# Editing an antibody against heat shock protein beta-1

Our target was heat shock protein beta-1: MQLSSGVSEIRHTADRWRVSLDVNHFAPDELTVKTKDGVVEITGKHEERQDEHGYISRCFTRKYTLPPGVDPTQVSSSLSPEGTLTVEAPMPKLATQS

We started from this antibody Fv, numbered sequentially along each chain: VH: DVQLQESGPSLVKPSQTLSLTCSVTGDSISSLGLSWIRKFPGNRLEYMGYVFLQGLTLYNPSLKSRISITRDTSKNQYYLDLNSVTTEDTATYYCANLRRDYWGQGTLVTVSA VL: DIVLTQSPATLSVTPGNSVSLSCRASQSVKNRLHWYQQKSHESPRLLIKYASERESGIPSRFRGRGRGTRFRLSINSVETEDFGMYFCQQSKNWPLTFGGGTKLEIK

This is the structural model for those sequences.
Amino acid sequence: MQLSSGVSEIRHTADRWRVSLDVNHFAPDELTVKTKDGVVEITGKHEERQDEHGYISRCFTRKYTLPPGVDPTQVSSSLSPEGTLTVEAPMPKLATQS
Amino acid sequence: DVQLQESGPSLVKPSQTLSLTCSVTGDSISSLGLSWIRKFPGNRLEYMGYVFLQGLTLYNPSLKSRISITRDTSKNQYYLDLNSVTTEDTATYYCANLRRDYWGQGTLVTVSA
Amino acid sequence: DIVLTQSPATLSVTPGNSVSLSCRASQSVKNRLHWYQQKSHESPRLLIKYASERESGIPSRFRGRGRGTRFRLSINSVETEDFGMYFCQQSKNWPLTFGGGTKLEIK
């Protein structure tokens, strides 16, 4: 049985919210990325197929809470050649001390 | 019984934006992800980008500065914009869902002065 | 990007004979290699997924094999409706890429 990718990092700066997830076992059309009620939900699911240990299907779900004030319509995504999915959004603008 | 159909102009001048529509019937696009794929003269295929169920997108890095994929769920349509076209963008453009093997019939767009 | 090289570019065959089409990847795609058929004036159609799994409704004369960087699509006893273009496509790395195609034509 080949384990699904489990490595994820939440990288958070004053101006950007970002999560990265290793999804190398999934094609883009096997992934679902949605935002509802301030939660980003990432799901991967693929049908049974053969690997080195026999027939394997994989399914995972990861949920990440958006910080307060993040505009869900500004959430964007990208995928690296090696299969790292990154979902990110601008953080709300911090009021200046001016 | 899901059907996909591309539509848009068949001729675009260089430096303009190529804009196409993919109309979907038989299912809501809220439940159907979509790929844009093009076939150049000479039968070479290129995967242009993908849109997830909630509207987030992935773009081919070779096109990222020029491509935009959007949708309107109330019209059940997806849109492709490709900016600053050249004659090398002449191709048949398809909208497709590869996982379910749904393809539109394709639309030829010629870029010519 | 993963380059998929298909050979031959054109393959002429008399109906009833068998053929084998080649797809070579520039780096391992494991078994995440798929085969599409595109007949004249039609959209592509998925034949084989994950190197060897026939899509529903695809005749058993189509058989895929391979793993890693070398893949083949076999068509036993070619029928007249089989001529057209055949493309391999990988789903291991982003962006997804297609091979350059093999044209199967009737001799």

Every structure and outcome here was predicted by computer, not measured.

## Step 1: heavy-chain T57R/L98H, light-chain S91Y

Heavy-chain Thr57 made a backbone hydrogen bond to target Ser77, while heavy-chain Leu98 and light-chain Ser91 grazed target Asp29 and Ala27, respectively. With these edits, predicted binding was severely compromised. No reliable complex emerged, and we could not single out a cause.

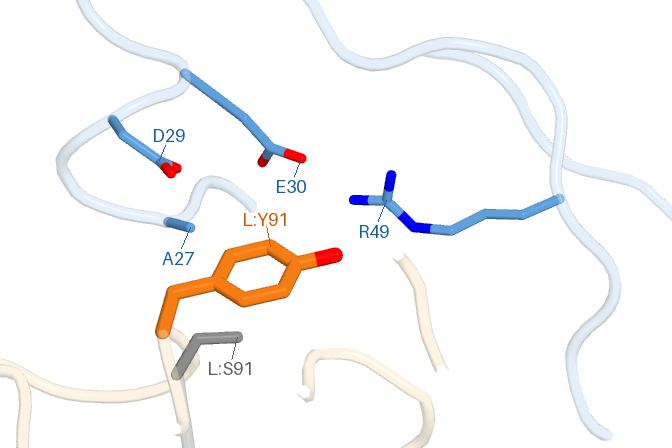
Light-chain S91Y, old side chain gray and new orange, with target Ala27, Asp29, Glu30 and Arg49 in blue. The close-ups each come from a single predicted structure, whose polar contacts are dashed; a bond that most other predictions lack is treated as absent in the text.

## Step 2: heavy-chain L56W/L58H, light-chain E53Y

In CDR-H2, Leu56 lay against target Val33 and Val75 through Ser77, and Leu58 against target Pro28 and Ser77 through Leu79. Light-chain Glu53 skimmed target Arg49 and Gln50. Relative to the running best, predicted binding deteriorated sharply. The pose became uncertain, perhaps because rings fitted the leucine sites poorly.

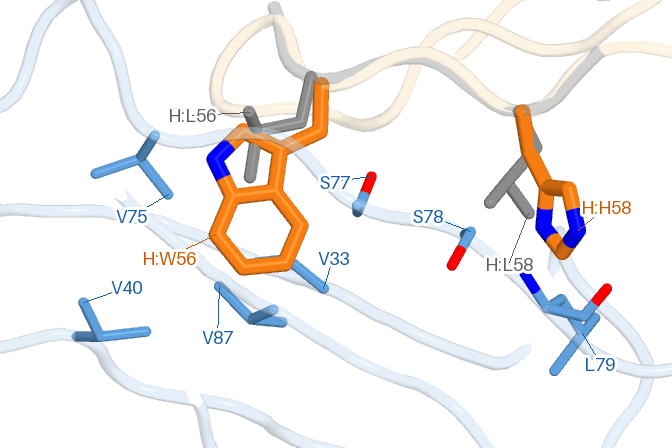
Heavy-chain L56W/L58H, overlaid on the earlier pose, with target Val33, Val75 and Leu79.

## Step 3: light-chain E53Y

Here we had the CDR-L2 edit alone, at the glutamate skimming target Arg49 and Gln50. The modelled hold on the target was essentially unchanged. Tyrosine only brushed Gln50, and heavy-chain Gln54 lost contact with target Val33. That pointed to the heavy-chain edits as the previous step's problem.

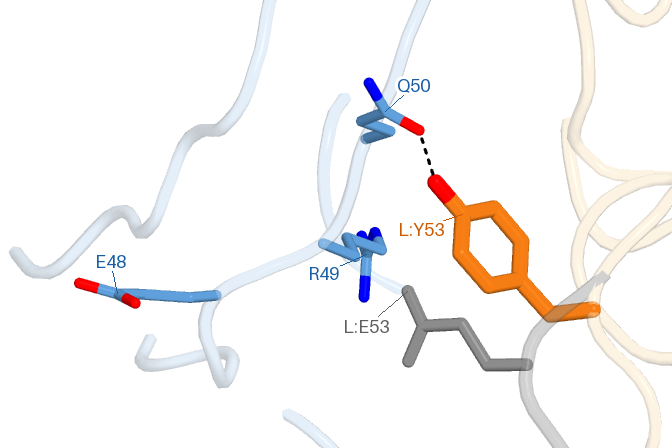
Light-chain E53Y with target Glu48, Arg49 and Gln50.

## Step 4: heavy-chain T57Q, light-chain S91Y/K92Y

Heavy-chain Thr57 bonded to target Ser77 through its backbone; in CDR-L3, Ser91 and Lys92 just reached target Ala27 and Asn24. The predicted verdict was strongly detrimental, with no dependable pose. Like step 1, this replaced Thr57 and put tyrosine at 91, so both were suspects.

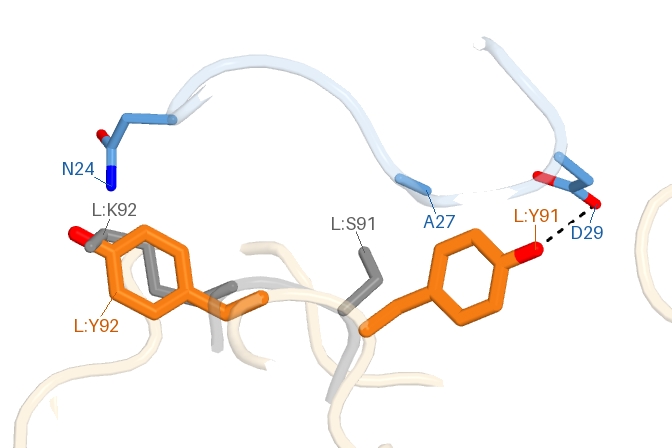
Light-chain S91Y/K92Y with target Asn24, Ala27 and Asp29.

## Step 5: light-chain W94V

Trp94, in CDR-L3, rested on target Pro28 and Leu79. With valine there, binding would probably have been far weaker. The complex could not be placed reliably; presumably valine was too small to cover that nonpolar patch.

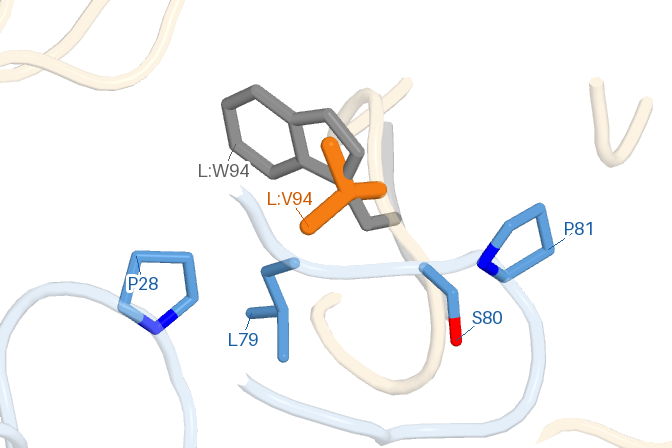
Light-chain W94V with target Pro28, Leu79 and Pro81.

## Step 6: heavy-chain Q54G/L58G, light-chain W94A

Heavy-chain Gln54 touched target Val33 and Lys34, while heavy-chain Leu58 and light-chain Trp94 shared target Pro28 and Leu79. Predicted binding fell far below the running best. No credible pose remained, plausibly because so much packing surface had gone at once.

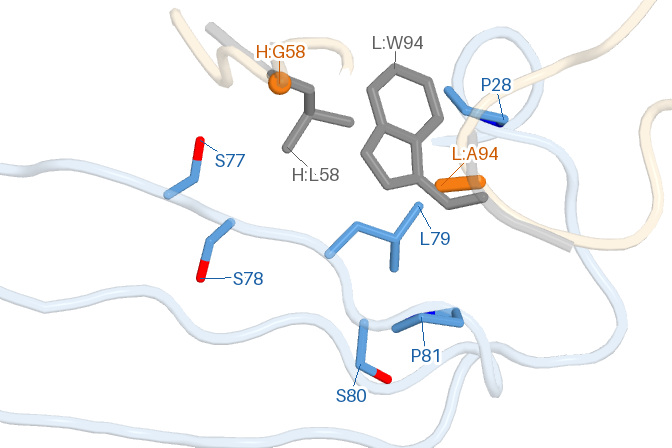
Heavy-chain L58G and light-chain W94A, overlaid on the earlier pose, with target Pro28 and Leu79.

## Step 7: light-chain W94N

We returned to the tryptophan over target Pro28 and Leu79. With asparagine, the modelled hold loosened greatly, and the pose was unresolved. A small polar group did no better than valine, suggesting a need for the broad ring.

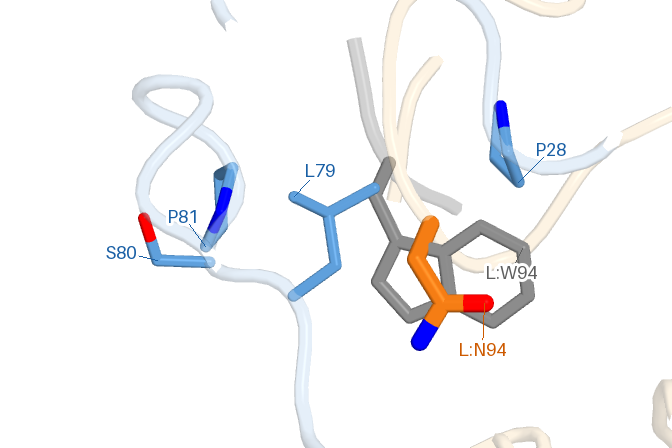
Light-chain W94N with target Pro28, Leu79 and Pro81.

## Step 8: light-chain S91A

Ser91 had only glancing contact with target Ala27. The edit was inconsequential in the prediction. Alanine made no persistent contact, so the hydroxyl seemed dispensable. We kept the starting design.

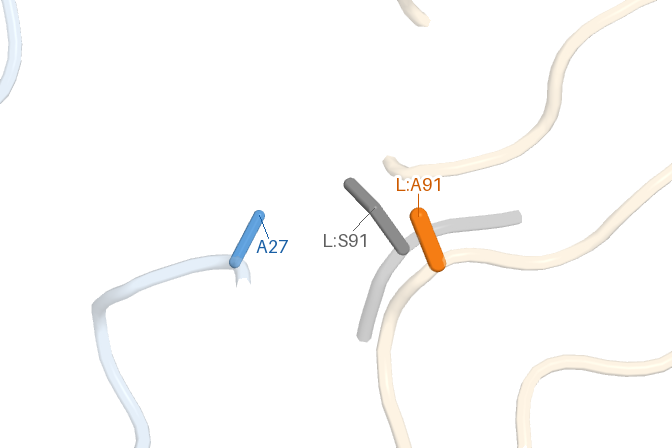
Light-chain S91A with target Ala27.

## Step 9: heavy-chain L56V

Leu56 bridged target Val33 and the stretch from Val75 to Ser77. Valine would probably have compromised binding badly. No trustworthy pose appeared; the shorter side chain, branched near the backbone, may not have reached across.

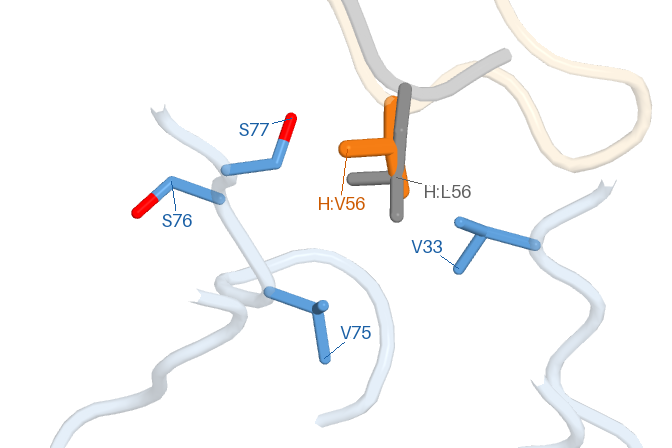
Heavy-chain L56V with target Val33, Val75, Ser76 and Ser77.

## Step 10: heavy-chain L53E

Leu53, in CDR-H2, leaned on target Thr32. Predicted binding improved, and this variant became the running best. Yet glutamate only grazed Thr32, and heavy-chain Gln54 lost contact with target Val33. The contacts did not explain the gain.

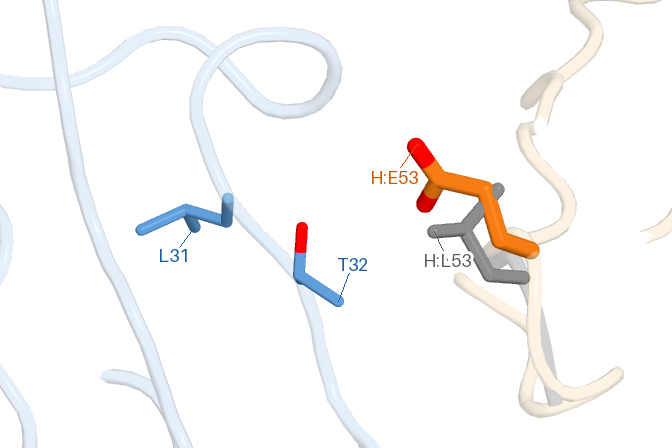
Heavy-chain L53E with target Leu31 and Thr32.

## Step 11: heavy-chain Q54D

Next door, Gln54 now packed only against target Lys34. With aspartate, the modelled hold tightened, and we carried the edit forward.

Asp54 made a backbone-to-backbone hydrogen bond with target Val33, packed against Val33 and Lys34, and hydrogen-bonded to Thr35. Heavy-chain Glu53 settled onto target Thr32, and heavy-chain Arg99 added a hydrogen bond to the backbone of target Asp29. The shorter side chain probably let the loop pair with the target strand, its charge suiting the nearby lysine.

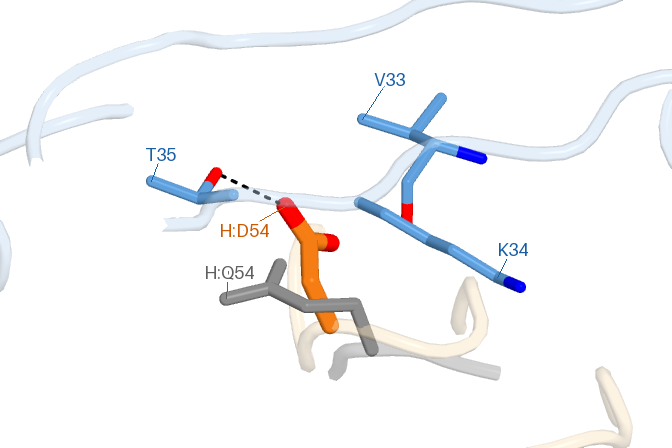
Heavy-chain Q54D with target Val33, Lys34 and Thr35.

## Step 12: light-chain N31R/E53Q/E55A

Asn31, in CDR-L1, hydrogen-bonded to the backbone of target Gln50. Glu53 skimmed target Glu48 through Gln50, and Glu55 had no lasting contact. The predicted verdict was beneficial, and all three edits joined the running best.

Arg31 kept the backbone bond and added packing and another hydrogen bond to Gln50. Gln53 stayed peripheral, and Ala55 stayed clear. Light-chain Lys49 gained a salt bridge to target Glu47, although light-chain Arg67 lost one to target Glu52, and light-chain Tyr50 lost its hydrogen bond to target Arg49. A more positive light chain may have suited this acidic region, but no single edit could be credited.

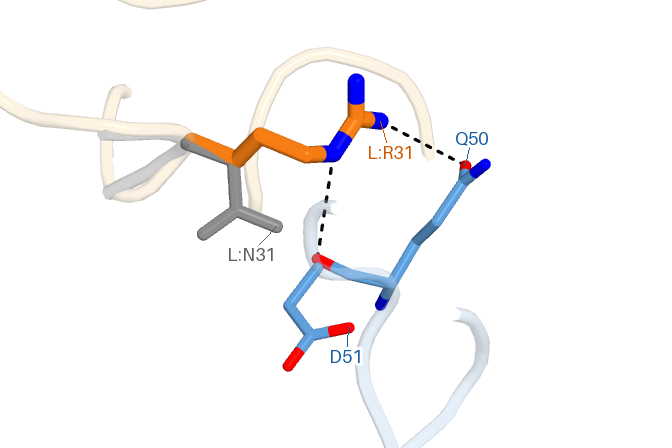
Light-chain N31R with target Gln50 and Asp51.

## Step 13: heavy-chain L58I

Leu58 covered target Pro28 and Ser77 through Leu79. Isoleucine would probably have left binding much as it was. It kept all those contacts except Ser77, and heavy-chain Glu53 gained a hydrogen bond to the backbone of target Val33. Similar nonpolar bulk apparently sufficed; we retained leucine.

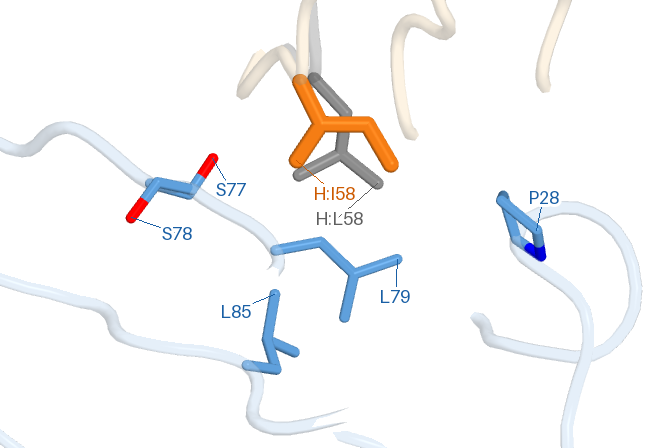
Heavy-chain L58I with target Pro28, Ser77, Ser78 and Leu79.

## Step 14: light-chain Y50D

Tyr50, in CDR-L2, hydrogen-bonded to target Glu30 and lay against target Glu47 and Arg49. Predicted binding stayed about level with the running best. Aspartate kept only the Arg49 contact, where its opposite charge may have offset the losses. We kept tyrosine.

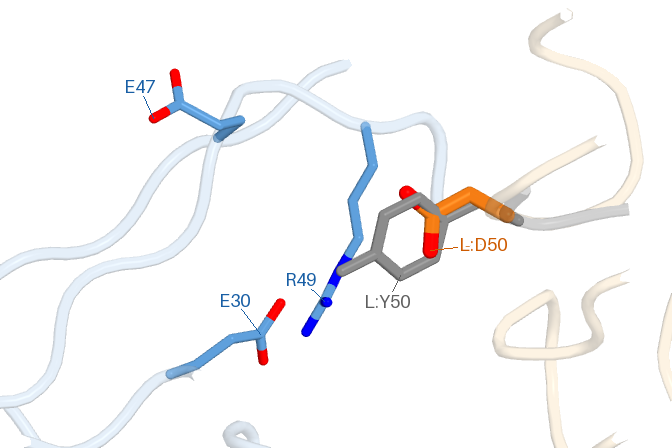
Light-chain Y50D with target Glu30, Glu47 and Arg49.

## Step 15: heavy-chain F52R

Phe52, in CDR-H2, sat on target Leu31 and Val33. With arginine, the modelled hold loosened drastically, and no convincing pose was found. Burying a charge against those nonpolar residues was the likely cost.

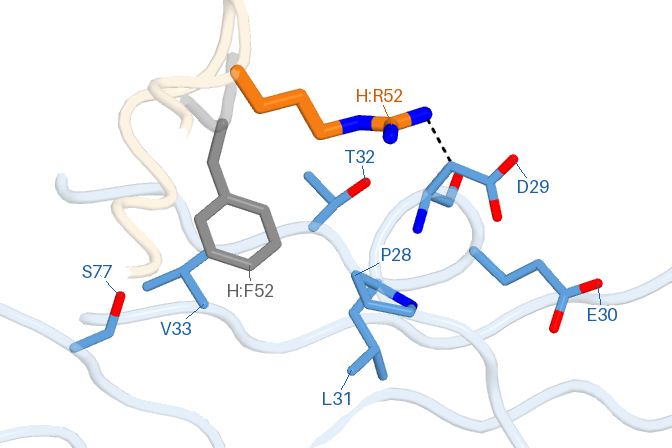
Heavy-chain F52R with target Asp29, Leu31 and Val33.

## Step 16: heavy-chain Y50W/F52Y, light-chain Y50R

Heavy-chain Tyr50 packed against target Pro28 and Asp29, and Phe52 against target Leu31 and Val33. Light-chain Tyr50 met target Glu30, Glu47 and Arg49. The predicted verdict was heavily detrimental.

Heavy-chain Trp50 lost Pro28, while Tyr52 kept both partners. Light-chain Arg50 formed a salt bridge with Glu30 but sat near the like-charged target Arg49, and light-chain Arg31 lost its hydrogen bonds to target Gln50. Repulsion and lost contacts could both have contributed.

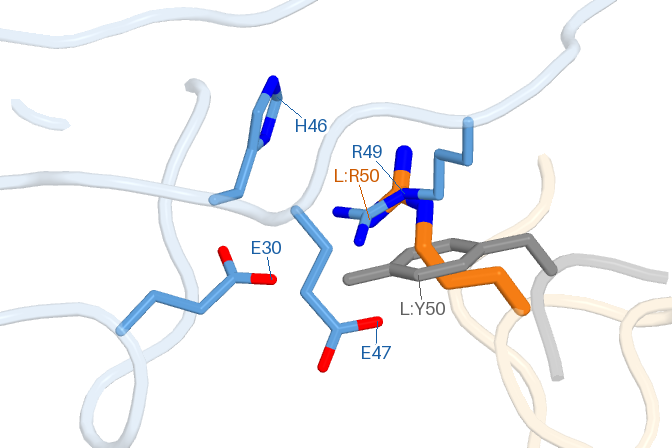
Light-chain Y50R with target Glu30, Glu47 and Arg49.

## Step 17: heavy-chain S30T/L32I/R100H

Ser30 and Leu32, in CDR-H1, and Arg100, in CDR-H3, had no sustained contact with the target. Even so, these edits would probably have compromised binding severely. The pose was uncertain and the contacts offered no explanation; perhaps these residues supported the binding loops.

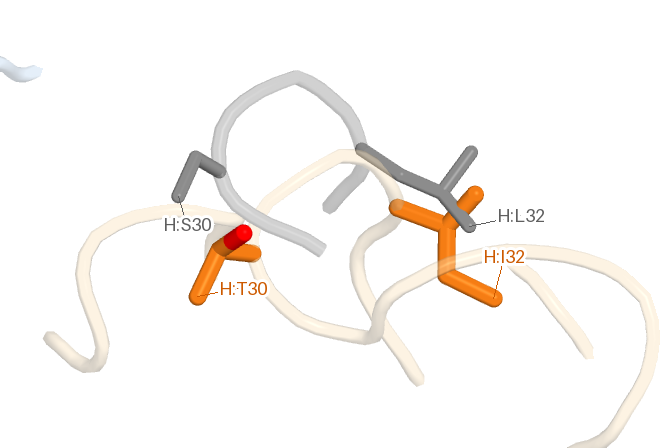
Heavy-chain S30T/L32I, with no target residue close enough to draw.

## The overall best design

The design from step 12, with heavy-chain L53E/Q54D and light-chain N31R/E53Q/E55A, was predicted to bind far better than the start, with a confidently modelled interface.

Its sequence was: VH: DVQLQESGPSLVKPSQTLSLTCSVTGDSISSLGLSWIRKFPGNRLEYMGYVFEDGLTLYNPSLKSRISITRDTSKNQYYLDLNSVTTEDTATYYCANLRRDYWGQGTLVTVSA VL: DIVLTQSPATLSVTPGNSVSLSCRASQSVKRRLHWYQQKSHESPRLLIKYASQRASGIPSRFRGRGRGTRFRLSINSVETEDFGMYFCQQSKNWPLTFGGGTKLEIK

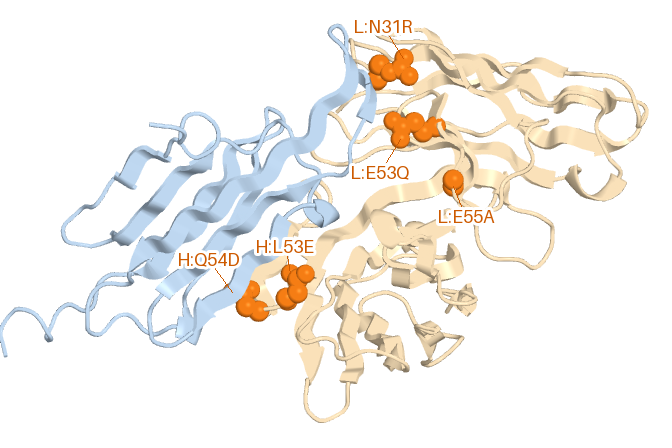
The final complex, target pale blue and binder pale orange, with side chains that differ from the start as orange spheres.

## What this target wants

The predictions favored a well-fitted nonpolar core: light-chain Trp94 and leucine or isoleucine at heavy-chain 58 over target Pro28 and Leu79, heavy-chain Phe52 on target Leu31 and Val33, and heavy-chain Leu56 along target Val75 through Ser77.

Around that core, they favored acidic residues at heavy-chain 53 and 54, beside the target strand from Thr32 to Thr35. They also favored the combined light-chain edits that placed Arg31 against target Gln50 and removed two glutamates. Light-chain 53 tolerated tyrosine, 91 alanine and 50 aspartate.

They argued against shrinking light-chain Trp94 or heavy-chain Leu56, and against arginine at heavy-chain 52. Combined edits raised less certain warnings about replacing heavy-chain Thr57, putting tyrosine at light-chain 91, placing more positive charge beside target Arg49, and altering loop residues that made no direct contact.